The target was a bacterial protein of the YbhB/YbcL family, the Raf kinase inhibitor-like proteins. Its binding site was made mostly of loops, with tryptophans and prolines offering nonpolar surface among charged side chains.

Target sequence: MSLQLTSTSFEAGGEIPRRHTCEGEDLSPPLAWTGVPEGTESFALIVDDPDAPDPRAPRMTWVHWVLYDLPADVRELPEGVRTLPPGTREGKNDWRRTGYGGPCPPIGRHRYVHKLYALDAVLGDLGTPTKAELEAAMKGHVLARAELVGTYRKSAR

The starting design was an 88-residue helical minibinder: MSEEEMFEEMREIMKELTKDEAYALLGQIGFFEAFEKVKKKNGLEDVELEIEDYESPEEFIDALIELIKEYPELRPLAEIFKRFLEEQ

The predicted pose of the binder on its target:
């Protein structure tokens, strides 16, 4: 009954395929989830990299994707999703725009943490919130959280 | 490494990157944070340098070099690149 997040493109802890990265087509990964708690009214998704710029000396977390108000009946996002489920709202990644940005680590192998939150409310229009603004809005509403970690290291240049 | 050598090396690195890749690199090494801090410290809040305004990341580096010539107060930003290159 616990919330679980998976991808058909990579296993937990595994390498993210090049097509989801800056070295490929930069397509969002396919994501699917199970174990949705009763009372879930919406989902939020945050994808970020805690290992920037160098996992041996991390200095910041780089935000790759921010979604919220995913409908309570949604259980997946397809690879390269362009048309989000109706009602889904977007926040700002650290390129200062909406949408997915793929792994593009400057040094070493980074972790890309895909975080799914089941919420007991629909948050409503927050504009295009940052991760921090979305986290603040979720406070007190989180029923469950799931993580899926992928890794990536750029090919030698 | 001299400042001149550092900028030459950064130009070569940027030459191989898209603007999105270069933006992420700059953000992750702390360049944007440092830029805002140095601007506020020196009363240069109206000075702007955005990678989106250039055709290539290499041109962004060239623009930064010229900006430092115009506003020497921004020279400490070079230390961000020196540190990154030394950690390579």
């Amino acid at each position: 009954m616990s919330l679980q997040l998976t991808s058909t493109s990579f296993e937990a802890g595994g390498e993210i395929p090049r097509r989801h990265t800056c070295e490929g087509e930069d397509l969002s990964p396919p994501l699917a989830w199970t174990g949705v708690p009763e009372g879930t009214e919406s989902f939020a998704l945050i994808v970020d990299d805690p290992d920037a710029p160098d996992p041996r000396a991390p200095r910041m977390t780089w935000v790759h994707w921010v979604l919220y108000d995913l409908p309570a009946d949604v259980r997946e996002l397809p690879e390269g999703v362009r048309t989000l489920p109706p009602g889904t709202r977007e926040g700002k990644n650290d390129w200062r725009r909406t949408g997915y940005g793929g792994p593009c680590p400057p040094i070493g192998r980074h972790r890309y943490v895909h975080k799914l939150y089941a919420l007991d409310a629909v948050l409503g229009d927050l504009g295009t919130p940052t991760k921090a603004e979305l986290e603040a809005a979720m406070k007190g509403h989180v029923l469950a959280r799931a993580e899926l970690v992928g890794t990536y290291r750029k090919s030698a240049r | 490494m001299s400042e001149e050598e550092m900028f030459e090396e950064m130009r070569e690195i940027m030459k191989e990157l898209t603007k999105d890749e270069a933006y992420a690199l700059l953000g992750q090494i702390g360049f944007f944070e440092a830029f805002e801090k140095v601007k506020k410290k020196n009363g240069l809040e109206d000075v702007e340098l955005e990678i989106e305004d250039y055709e290539s990341p290499e041109e962004f580096i060239d623009a930064l070099i010229e900006l430092i010539k115009e506003y020497p107060e921004l020279r400490p930003l070079a230390e961000i690149f020196k540190r990154f290159l030394e950690e390579q």

All structures were modeled rather than measured, so every effect on binding should be read as a prediction.

Helix 2 of the binder made most of the starting interface. Its D20 lay against target W95, formed a backbone hydrogen bond with it and paired with target R97. Binder E21 touched target C22 and C104 and formed a salt bridge with R157. Binder Y23 and A24 rested on target W62 and W95, with Y23 also hydrogen bonding to R96. Further along, L25 met target P106, and Q28 met target A52, P53 and W62. Helix 1 reached target R157, and helix 5 reached target R59 and I107.

The first step, A24→Y, came out far behind the starting design in the prediction. The alanine in helix 2 had placed only a methyl group against target W62 and W95. Tyrosine kept those neighbors and added hydrogen bonds to target H64 and the C104 backbone. Elsewhere, binder E50 gained a salt bridge with target R96, while D20 lost its close fit against W95. The added contacts did not explain the loss, though the large ring may have disturbed the seating of the helix.

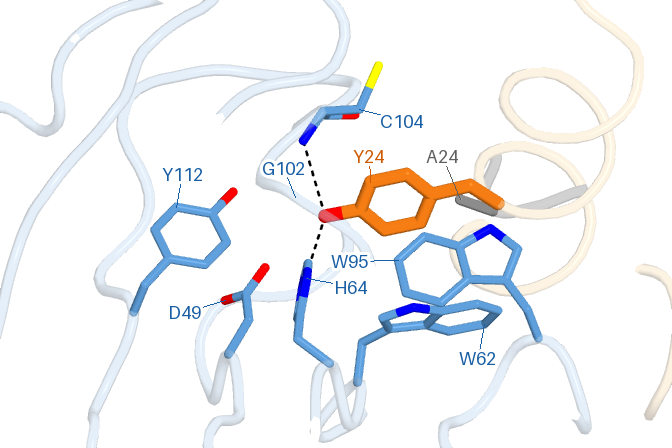
A24→Y near target W62, H64, W95 and C104, with the old side chain in gray, the new one in orange and target residues in blue. Each close-up shows one of several predicted models, with close polar atoms joined by dashes; the discussion ignores those that don't recur across predictions.

R83→D left the prediction about level, and the starting design was retained. In helix 5, the arginine had rested against target R59, bringing like charges together. The short aspartate hardly reached R59, so relief from repulsion may have been offset by lost contact.

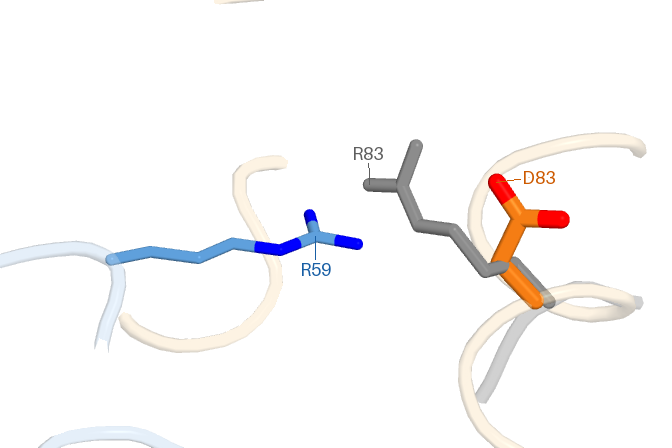
R83→D beside target R59.

With Q28→K, the design fell far behind. The glutamine in helix 2 had fitted against target A52, P53 and W62, whereas the lysine variant could not be placed reliably on the target. A longer, positively charged side chain probably suited this largely nonpolar patch poorly.

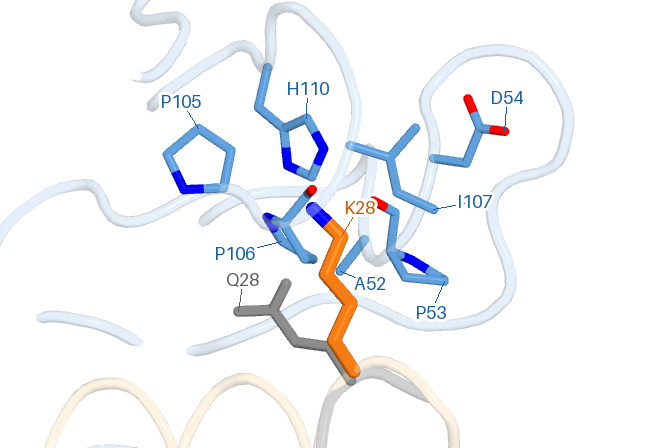
Q28→K laid onto the earlier design's pose, near target A52, P53, P106 and H110.

Q28→F also came out far behind in the prediction. No dependable binding arrangement emerged to compare with the glutamine's. Although target A52, P53 and W62 offered nonpolar surface, a rigid ring may have been too bulky for the space.

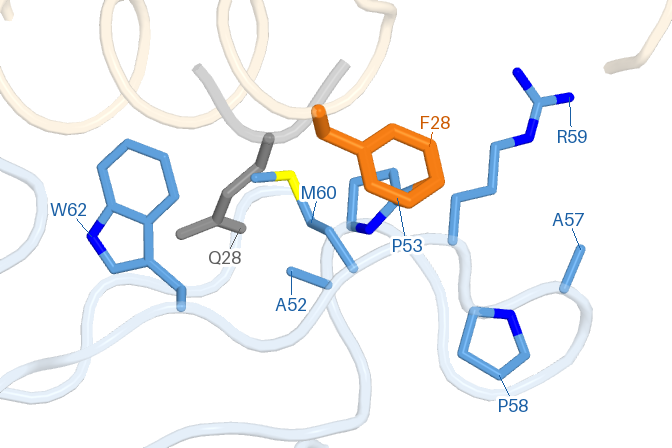
Q28→F with target A52, P53, M60 and W62.

The next step combined V47→I/I61→F/R83→E and finished about even with the start, so it was not kept. Binder positions 47, in a loop, and 61, in helix 4, had no lasting contact with the target before or after. Glutamate at 83 removed the positive charge beside target R59 but only grazed that residue.

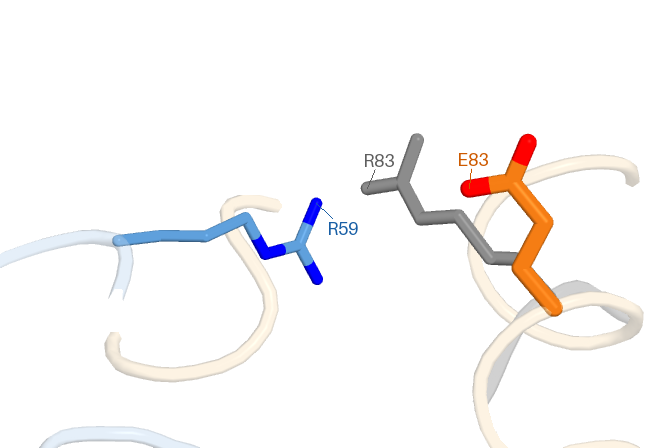
R83→E next to target R59.

D20→G/E21→A/F84→N trailed the starting design by a wide margin. The mutations removed the helix 2 acids that had paired with target R97 and R157, along with the helix 5 ring that had covered target I107. The binder's placement became uncertain, and the loss could not be assigned to any single mutation.

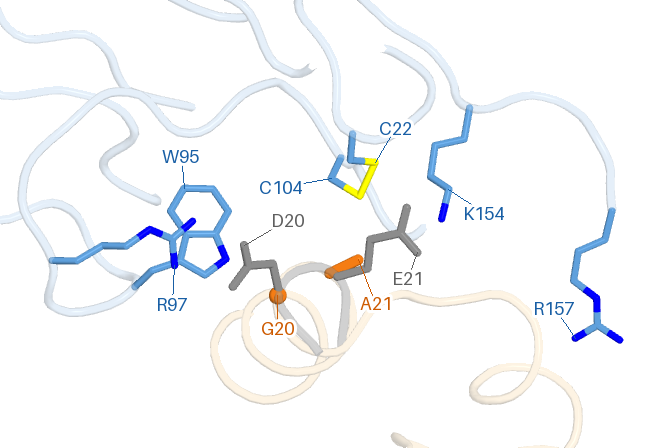
D20→G/E21→A among target C22, W95, R97, C104 and R157.

For E16→D/L17→E/Q28→E, the prediction was essentially unchanged, and the start remained the best design so far. Binder position 16 lost its backbone hydrogen bond to target R157, while loop position 17 went from brushing target K154 and R157 to forming salt bridges with them. E28 kept the glutamine's neighbors and added target P106, but brought its charge near target D49. Binder E50 also paired with target R96, and L25 lost contact with P106. Gains and losses may have cancelled, with glutamate tolerated because it is shaped like glutamine.

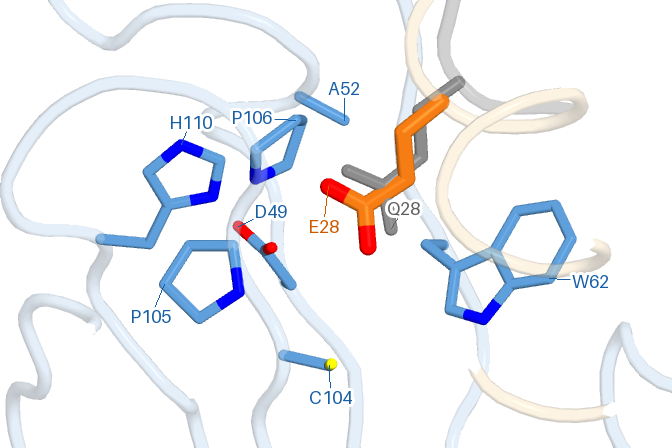
Q28→E near target D49, A52, W62 and P106.

Q28→R landed far behind. The fit against target A52, P53 and W62 gave way to a complex too uncertain to interpret. As with lysine, extra length and positive charge were plausible causes.

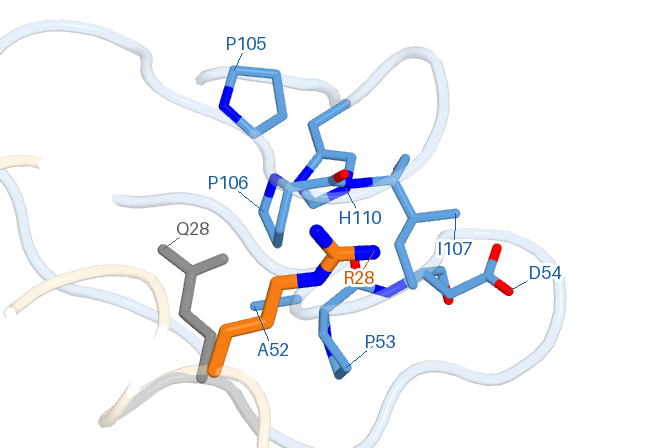
Q28→R overlaid on the earlier design's pose, with target A52, P53, D54 and P106.

The prediction put A24→F far behind the starting design. Where alanine had tucked against target W62 and W95, phenylalanine yielded no trustworthy placement. Together with the tyrosine result, this suggested that a ring here was too large for helix 2 to sit well.

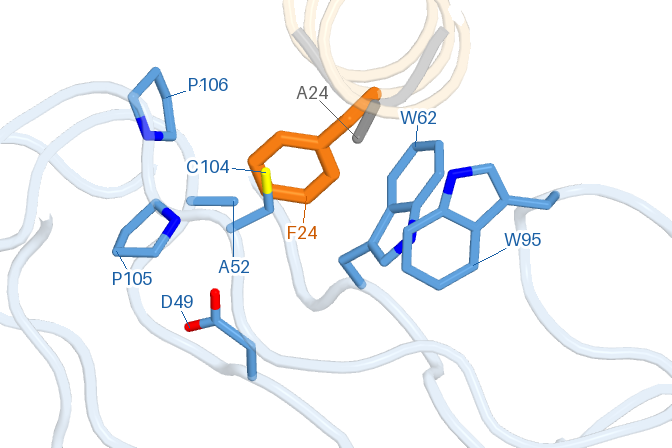
A24→F near target W62, W95 and C104.

A24→L/F84→Y/E87→Y likewise came out far behind. It enlarged the residue facing the target tryptophans, added a hydroxyl to the ring on target I107 and removed the acid paired with target R59. The new contacts could not be read with confidence. Crowding at position 24 would fit the earlier steps, but this combination did not isolate it.

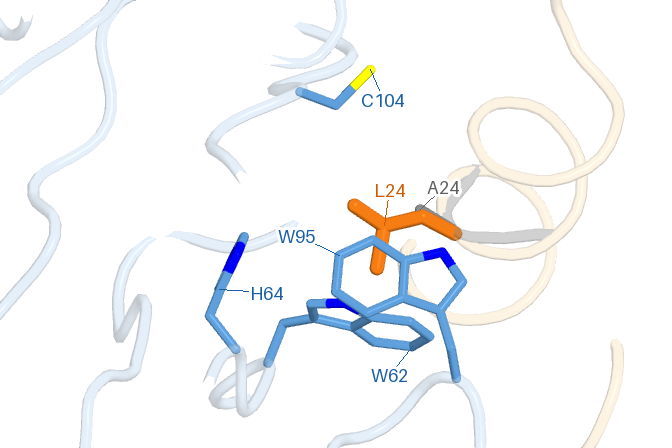
A24→L laid onto the earlier design's pose, beside target W62, H64, W95 and C104.

Another step, D20→L/Q28→K/R83→H, ended far behind in the prediction. The variant had no well-defined position on the target. Leucine could not reproduce the salt bridge from D20 to target R97, and histidine replaced the arginine beside target R59. Q28→K had caused a large setback alone and may have been sufficient here.

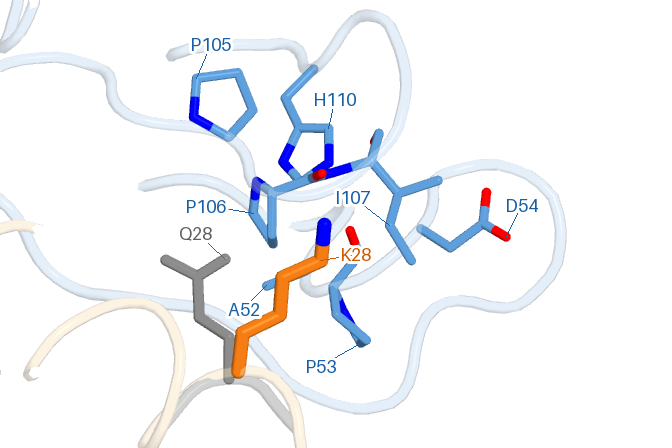
Q28→K superimposed on the earlier design's pose, near target A52, P53 and P106.

On its own, E16→D came out neither ahead nor behind, leaving the starting design in place. The backbone hydrogen bond from helix 1 to target R157 disappeared, and the aspartate found no regular partner. That bond therefore seemed to contribute little.

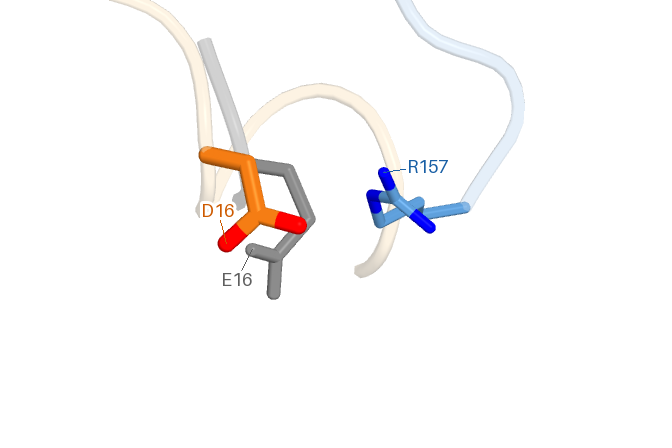
E16→D with target R157.

F84→Y came out ahead in the prediction and was carried forward in the best design so far. Both rings lay against target I107 from helix 5, so the contacts did not explain the gain. Tyrosine keeps the aromatic surface and adds a polar tip, which might suit a partly exposed position.

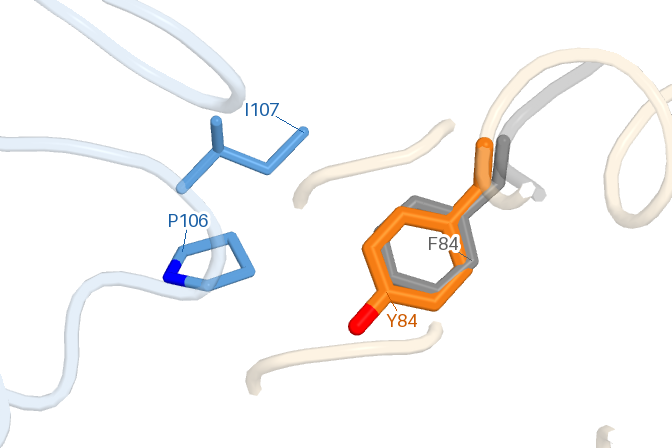
F84→Y beside target P106 and I107.

Added to the Y84 design, E21→R/Q28→D/I29→R dropped far behind it. The step reversed the charge that had paired with target R157, shortened and charged the side chain against target A52, P53, W62 and P106, and put arginine where isoleucine had skimmed P53. No reliable complex resulted. Repulsion at 21 and a poorer fit at 28 were both possible, but the effects could not be separated.

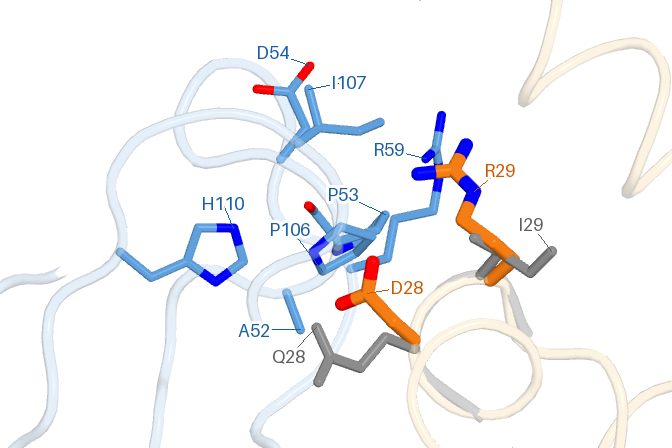
Q28→D/I29→R laid onto the earlier design's pose, near target A52, P53, R59 and P106.

I29→T ran about level with the best design so far and was not adopted. Threonine, like isoleucine, made only glancing contact with target P53, consistent with a peripheral position on helix 2. Target P106 meanwhile lost contact with binder L25 and gained it with Y84.

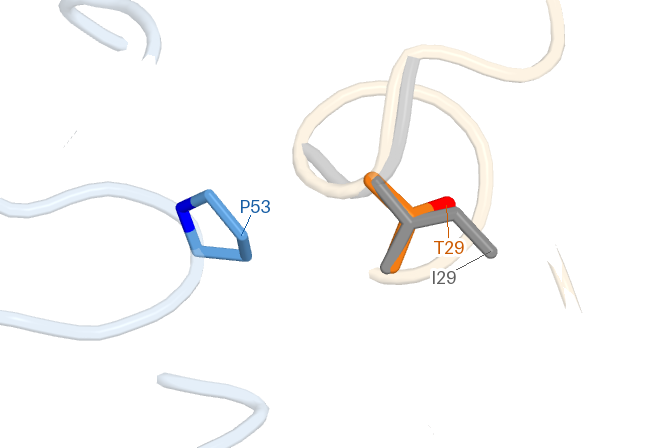
I29→T next to target P53.

D20→N/Y23→M/R83→E moved ahead of the Y84 design in the prediction, and these mutations were kept. N20 preserved the contact and backbone hydrogen bond with target W95, and exchanged the salt bridge to R97 for hydrogen bonds to W95 and R97. M23 lay along target W95 and R96, where tyrosine had met W62 and W95. E83 turned a like-charge encounter with target R59 into a salt bridge.

Nearby, binder E21 paired with target K154, A24 shifted from target W62 to C104, and Q28 gained a hydrogen bond to the C104 backbone. Helix 2 may thus have settled into a more favorable position. No mutation could be credited alone, and R83→E had earlier been part of a step that made no difference.

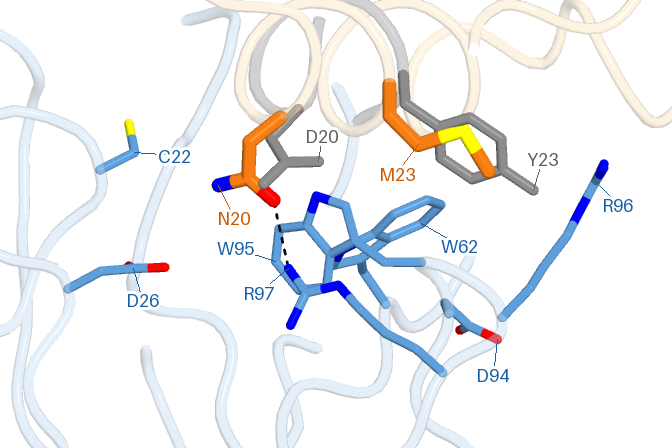
D20→N/Y23→M among target W62, W95, R96 and R97.

The best design overall carried D20→N/Y23→M/R83→E/F84→Y. It came out far ahead of the start in the prediction, and its interface was modeled with confidence.

Final sequence: MSEEEMFEEMREIMKELTKNEAMALLGQIGFFEAFEKVKKKNGLEDVELEIEDYESPEEFIDALIELIKEYPELRPLAEIFKEYLEEQ

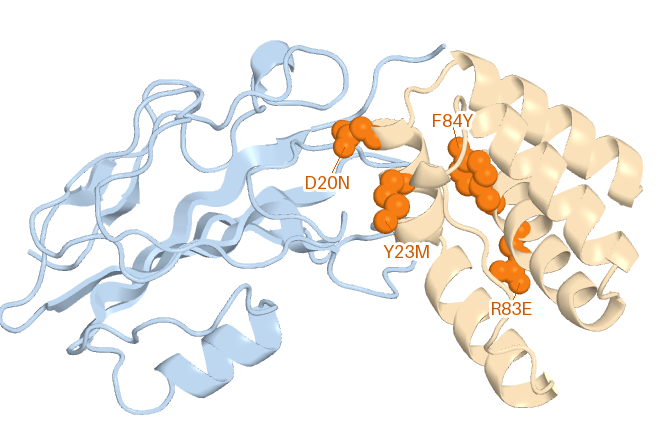
The whole final complex, with the target in pale blue, the binder in pale orange and side chains that differ from the start as orange spheres.

Against this target, the predictions favored a binder whose helix 2 lay close along target W95, C104, P106 and W62. That meant a small alanine at binder position 24 and glutamine at 28, although the similarly shaped glutamate was tolerated in one combination. The favored design also had a hydrogen-bonding asparagine at 20, an acid at 21 near target K154 and a flexible, nonpolar methionine at 23. On helix 5, it had glutamate at 83 opposite target R59 and tyrosine at 84 against I107. Of the retained mutations, only the tyrosine was shown to help by itself. The predictions argued most clearly against aromatic rings at 24 and against lysine, arginine or phenylalanine at 28, and they also disfavored the combinations that removed the acid at 21.